An arginine projects from a helix on the target, an acyl-CoA thioesterase from Micrococcaceae, among hydrophobic side chains and charged loops. The binder is a nanobody directed at this site. All structures and effects described here come from a prediction model and may not reflect real binding.

Target sequence: MPERFEMLIPLRWSDQDVNGHINNARIVTLMEEARVRWLNIKAAADGLDSFRCPKVVASLNVEYKKPVSYEDELKLVLDISRVGNGSFTVRHTGIQEGATVFTGTTVVVPLDPESNRPRKLTAAETAYLARYAETAPVAS

Starting nanobody: EVKLVESGGGLVQPGGSLRLSCAASGSLSGFRIVGWYRQTPGKQRDLVADITSDGDIIYGDSVKGRFTISRDNTKNTVYLQMNSLKPEDTAVYYCYGFSRSYSLYWGQGTQVTVSS

Backbone model:
């Protein structure tokens, strides 16, 4: 069974719109905060030091399924939908009270920390990401 | 180069409390996130708690309600108050800091042992 990265996301009262729902733009920020904690911090704790590098987002898509309530706990579940040669796609699922409130996909490109340019994924990085994918990654 | 030094670990009975400290040799203001991971032998490190520069706090599921993370910017120190300790909390606890320049720093770890 594939692994998933899960975390409870703190919500701020001040991020609510006039309807008492978390602002849609804030959701994008929460997605980034989860990716950093997984792909930069936890990945390093798991022994994948090369993922400490900066990463850039090549594209991002979010589908808002239900309003996100400040008053309920928000869980973010992250996994991998695609692994390419120099990029991979992170799937985000936001959950409140057992229901999906948003989904999102982010195409991520790791940078070489010295040159700040895009680089290929290493074999170790590809293997790490494959643990979080339902199927084996397709090589570039 | 910033160094992180943990202290406060030790042996404690189930139900007891400990307070861990993590002192930074430089300024904590350079860290976007500071916090704690722990590692049980033969297992991967797990998030215990972290706190952002904006004050947002995240706890791991197994410690929520029992542990409290805080920071003292004047002393450049991060604290982890651990209450209601259980044998499953036995681990090496590592302080970490994630900088705004995407550098990740780890302390050397401090052993916490919860045993009757």
């Amino acid at each position: 069974m594939p692994e998933r990265f899960e975390m409870l996301i703190p919500l701020r009262w001040s991020d609510q719109d006039v309807n008492g729902h978390i602002n849609n733009a804030r959701i994008v920020t929460l997605m980034e905060e989860a990716r950093v904690r997984w792909l930069n911090i936890k990945a390093a704790a798991d022994g994948l030091d090369s993922f400490r590098c900066p990463k850039v987002v090549a594209s991002l898509n979010v589908e808002y399924k239900k309003p996100v309530s400040y008053e309920d706990e928000l869980k973010l579940v992250l996994d991998i939908s695609r692994v390419g040669n120099g990029s991979f796609t992170v799937r985000h699922t936001g959950i409140q009270e057992g229901a999906t409130v948003f989904t999102g996909t982010t195409v991520v490109v790791p940078l070489d920390p010295e040159s700040n340019r895009p680089r290929k994924l290493t074999a170790a990085e590809t293997a790490y990401l494959a643990r979080y994918a339902e199927t084996a990654p397709v090589a570039s | 180069e910033v160094k992180l030094v943990e202290s406060g670990g030790g042996l404690v009975q189930p139900g007891g409390s400990l307070r861990l400290s993590c002192a930074a040799s430089g300024s904590l203001s350079g860290f976007r996130i500071v916090g704690w991971y722990r590692q049980t032998p033969g297992k991967q490190r797990d998030l215990v708690a972290d706190i952002t520069s904006d004050g947002d706090i995240i706890y791991g599921d197994s410690v929520k309600g029992r542990f409290t993370i805080s920071r003292d910017n004047t002393k450049n120190t991060v604290y982890l108050q651990m209450n209601s300790l259980k044998p499953e909390d036995t681990a090496v606890y590592y302080c970490y800091g994630f900088s705004r320049s995407y550098s990740l720093y780890w302390g050397q770890g401090t052993q916490v042992t919860v045993s009757s």

Numbering runs sequentially along each chain, with no antibody scheme. The arginine is target R37, which starts in a salt bridge with binder D50. Mutations are always in the binder.

## Trial 1: CDR1 and CDR2

R32Y/I58V has a favorable predicted effect on binding. In CDR1, R32's salt bridge to target E32 gives way to a hydrogen bond from Y32 to target E33. In CDR2, the smaller V58 still rests on target M7, P10 and R37. Binder R45 and Y102 gain backbone hydrogen bonds to target K42 and R52, respectively, while binder L104 loses its bond to R52. Both mutations carry forward.

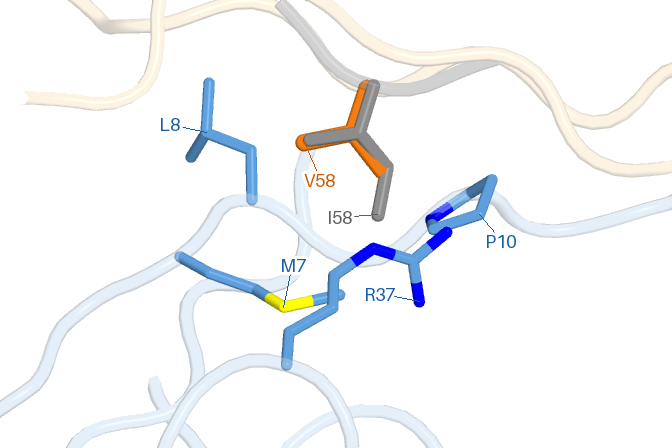
I58V near target M7, P10 and R37, with the old side chain gray, the new one orange and target residues blue. Only one of the repeated predictions is pictured each time, with dashes for its possible hydrogen bonds; some don't hold up in repeat predictions, and the text doesn't count them.

## Trial 2: Positions 58, 96 and 104

V58Y/Y96R/L104N is predicted to weaken binding greatly, and the model cannot place the binder reliably. In CDR3, Y96 and L104 both lie against target I41, so charged and polar replacements plausibly spoil a hydrophobic contact. Tyrosine may also crowd position 58.

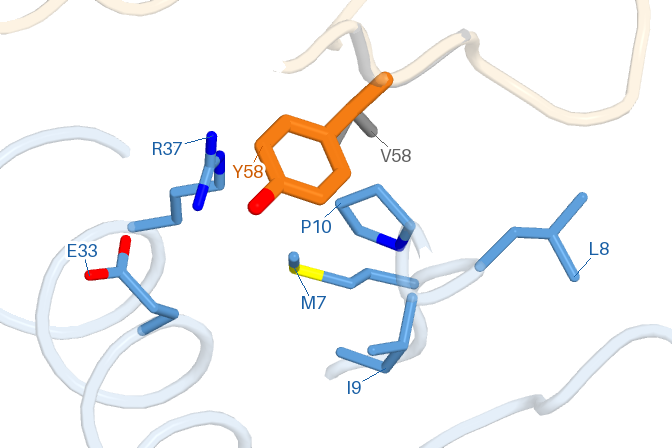
V58Y overlaid on the earlier pose, near target M7, P10 and R37.

## Trial 3: Positions 32 and 98

Compared with the best design so far, Y32S/F98E produces much looser predicted binding, with no dependable pose. Serine may be too short to reach target E33. Glutamate puts a charge where F98, in CDR3, covers target V36, N40 and I41, which is probably costly.

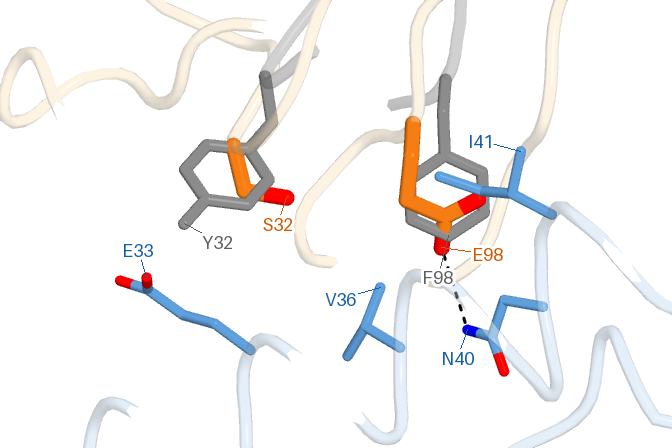
Y32S and F98E with target E33, V36, N40 and I41.

## Trial 4: Positions 50, 96 and 98

The D50Y/Y96F/F98P variant's modelled grip is far looser than before, and its placement is uncertain. Tyrosine cannot replace the CDR2 salt bridge from D50 to target R37, and proline removes F98's aromatic ring. These changes could mask any effect of the milder Y96F beside target I41.

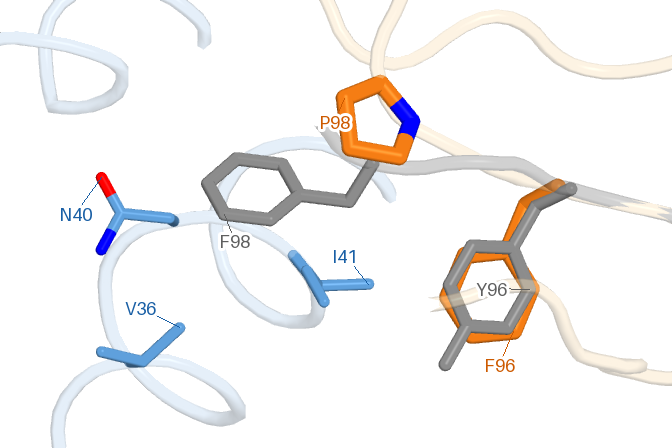
F98P and Y96F overlaid on the earlier pose, near target V36, N40 and I41.

## Trial 5: All three CDRs

Relative to the best design so far, Y32R/I57V/Y102W seems to disfavor the predicted complex. The restored R32 only grazes target E32 and V36, and position 57 stays marginal to target P10. Y102 lies along target N40, R52, C53 and P54, whereas the bulkier W102 keeps just N40 and loses the backbone bond to R52. Binder R45's bond to target K42 also goes.

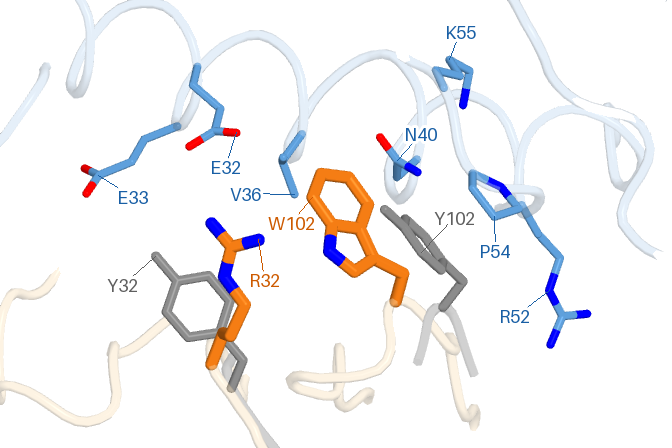
Y102W and Y32R with target E32, E33, V36, N40, R52 and P54.

## Trial 6: Positions 50 and 102

What D50Q/Y102W does to predicted binding is weaken it sharply, leaving no credible pose. Glutamine lacks the charge that pairs with target R37. W102 still allows a pose in trial 5, so suspicion falls on the lost salt bridge, though the accompanying mutations differ.

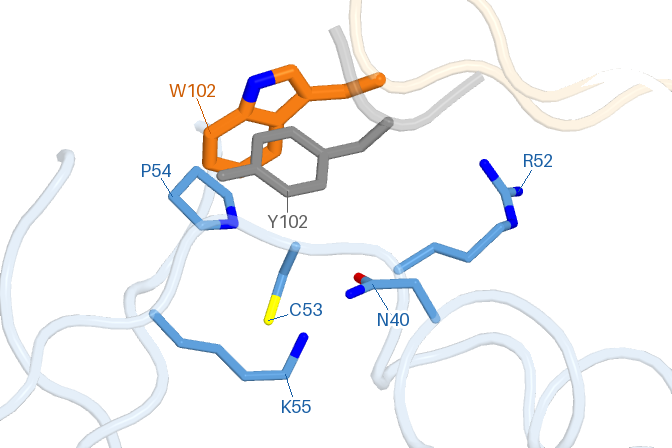
Y102W overlaid on the earlier pose, near target N40, R52, C53 and P54.

## Trial 7: Positions 57 and 102

For I57L/Y102N, the computed effect on binding is favorable. L57 settles against target P10, which I57 only brushes. N102 gives up target P54 but keeps the backbone bond to R52 and hydrogen-bonds to N40, suggesting that a small amide suits this polar edge. Binder Y59 gains a backbone-to-backbone bond with target L8, although binder Y32 loses its bond to E33 and V58 leaves P10. Both mutations are kept.

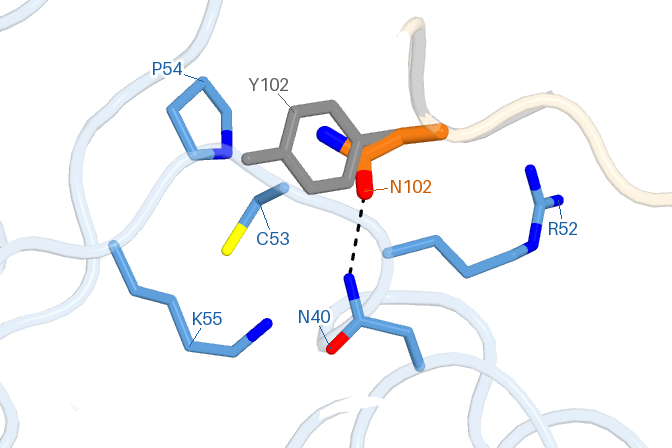
Y102N with target N40, R52, C53 and P54.

## Trial 8: Positions 56 and 98

D56S/F98L weakens binding in the model. Serine removes a like-charge approach to target E33, but also D56's salt bridges to target R12 and R26. L98 retains target I41 while losing V36 and N40. New hydrogen bonds from binder T52 and D54 to target R37 and R12 apparently do not compensate.

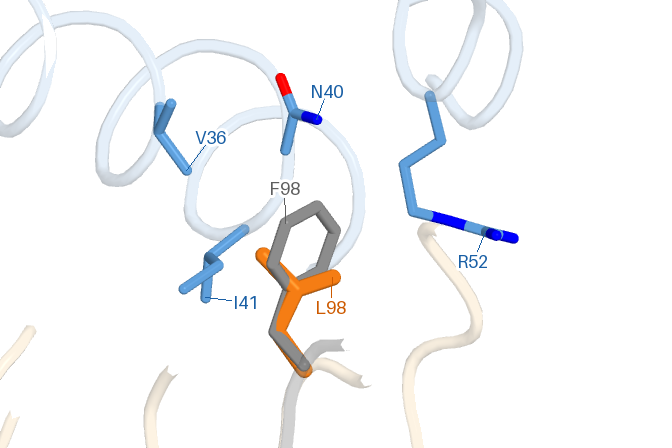
F98L with target V36, N40, I41 and R52.

## Trial 9: Positions 58 and 98

Against the best design so far, V58W/F98H gives much looser computed binding. W58 still meets target M7 and R37, but the more polar H98 holds only I41. The pose shifts, possibly to accommodate tryptophan, and binder framework residues Y37 and R45 lose their contact with target I41 and bond to K42, respectively.

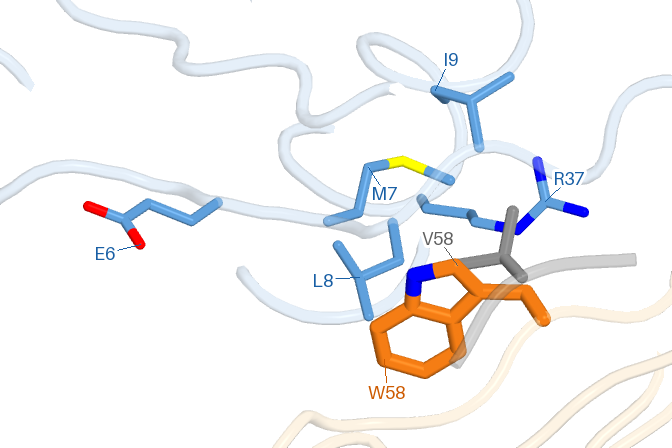
V58W with target M7, L8, I9 and R37.

## Trial 10: Positions 58 and 103

The V58A/S103L variant's predicted hold is far looser than before. A58 keeps target R37 but loses M7, while L103 in CDR3, like the serine, hardly reaches target R52. These small contact changes do not explain so large a drop.

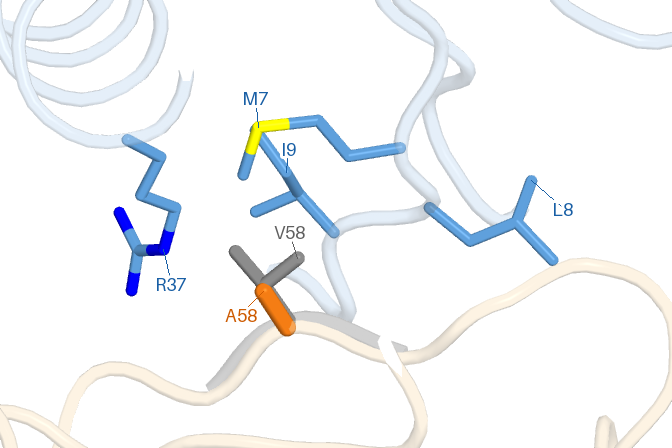
V58A with target M7, L8, I9 and R37.

## Trial 11: Neighbors in CDR3

S103F/L104F seems to disfavor complex formation strongly in the prediction, which finds no trustworthy pose. L104 fits against target I41 and R52, and S103 sits at the fringe. Adjacent aromatic rings may be too bulky here or may reshape the loop.

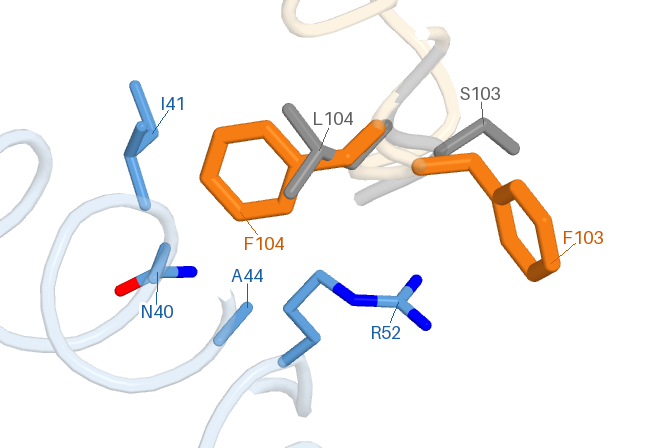
L104F and S103F overlaid on the earlier pose, near target N40, I41, A44 and R52.

## Trial 12: Positions 54 and 96

What D54L/Y96K does to modelled binding is weaken it severely, and no pose is convincing. D54 in CDR2 only skims target R12, so it has little direct contact to lose. Replacing Y96's ring with a charge beside target I41 is the likelier cause.

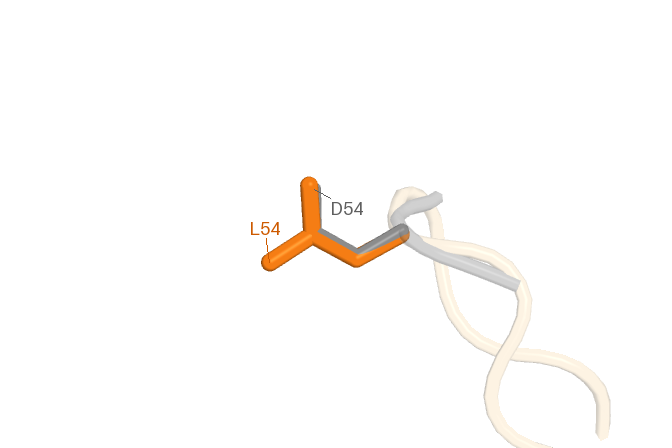
D54L overlaid on the earlier pose, with no target residue close enough to draw.

## Trial 13: Neighbors in CDR2

D56G/L57V has an unfavorable predicted effect on binding. Glycine forfeits the salt bridges to target R12 and R26, V57 draws back from target P10, and binder Y59 and R45 lose their backbone bonds. Binder D54 picks up a salt bridge to R12, but that seems an insufficient substitute.

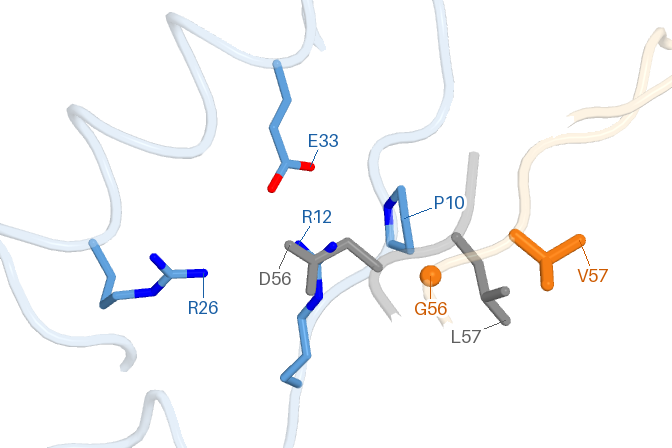
D56G and L57V with target P10, R12, R26 and E33.

## Trial 14: Positions 54, 55 and 58

D54G/G55D/V58A improves predicted binding. With glycine and aspartate swapped, both positions make backbone hydrogen bonds to target R12, which they previously only grazed. A58 touches both target M7 and R37 this time, so alanine alone is unlikely to explain trial 10. Binder Y32, I33 and T52 gain contact with target V36, I41 and E33, respectively. All three mutations carry forward.

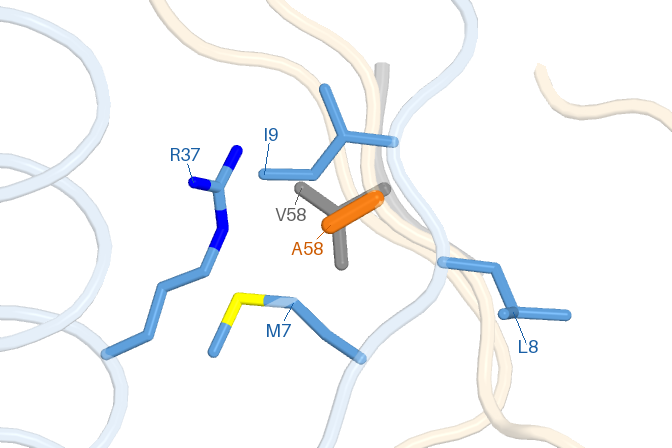
V58A with target M7, L8, I9 and R37.

## Trial 15: Positions 52, 55 and 96

Compared with the best design so far, T52N/D55T/Y96M produces looser predicted binding. N52 turns a packing contact with target E33 into a hydrogen bond, T55 keeps the backbone bond to R12, and M96 still meets I41. The cost may lie elsewhere: binder Y32 trades target V36 for a bond to E33, and binder Y37 leaves target K42 and A45.

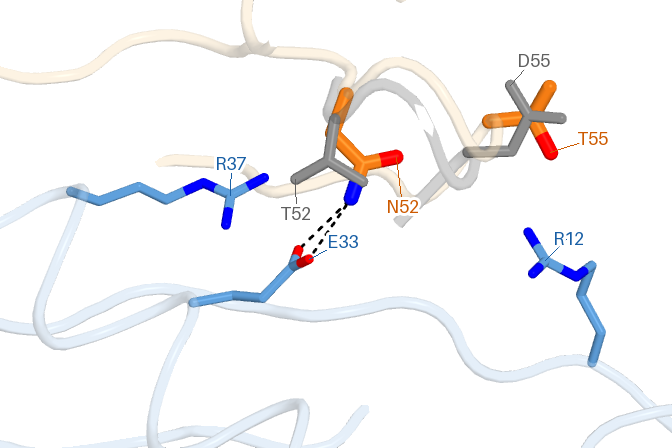
T52N and D55T with target R12, E33 and R37.

## Trial 16: Positions 33 and 55

The I33V/D55A variant's expected grip is much looser than before. V33 in CDR1 still touches target I41, but A55 loses the backbone bond to target R12, and binder D46 loses its salt bridge to target K42. Since alanine can also form backbone bonds, the loop may have moved.

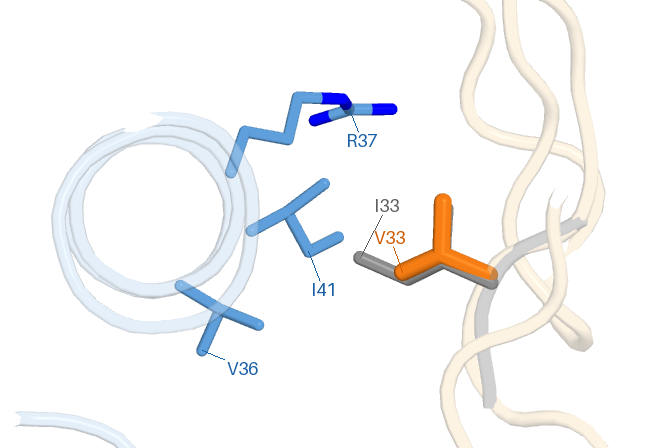
I33V with target V36, R37 and I41.

## The resulting design

The best design is that of trial 14, predicted to bind far better than the start and with a confidently modelled interface. It carries R32Y/D54G/G55D/I57L/I58A/Y102N.

Final sequence: EVKLVESGGGLVQPGGSLRLSCAASGSLSGFYIVGWYRQTPGKQRDLVADITSGDDLAYGDSVKGRFTISRDNTKNTVYLQMNSLKPEDTAVYYCYGFSRSNSLYWGQGTQVTVSS

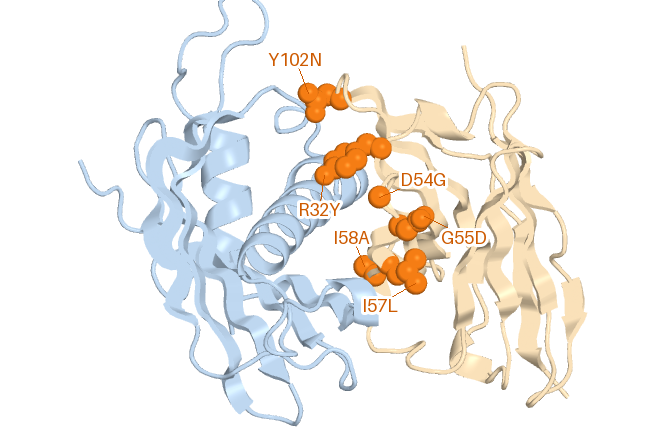
The final complex, with the target pale blue, the binder pale orange and side chains that differ from the start as orange spheres.

No mutation is tested alone, so preferences at single positions are inferences. The predictions favor hydrophobic cover for target V36 and I41, supplied by binder Y32, I33, Y37, Y96, F98 and L104. Facing the target's arginines, they favor an acidic CDR2: D50 for R37, D56 for R12 and R26, and G54 and D55 for backbone bonds to R12.

At the edges, they favor leucine at binder position 57 against target P10, a small aliphatic residue at 58 against target M7, and asparagine at 102 beside target N40 and R52. Binder framework residues R45 and D46 hold target K42, and binder K64 pairs with target E73. The changes to avoid, by these predictions, are charges at binder positions 96 and 98, replacement of F98, loss of the acid at 50 or 56, and added bulk at 58 or 102 to 104.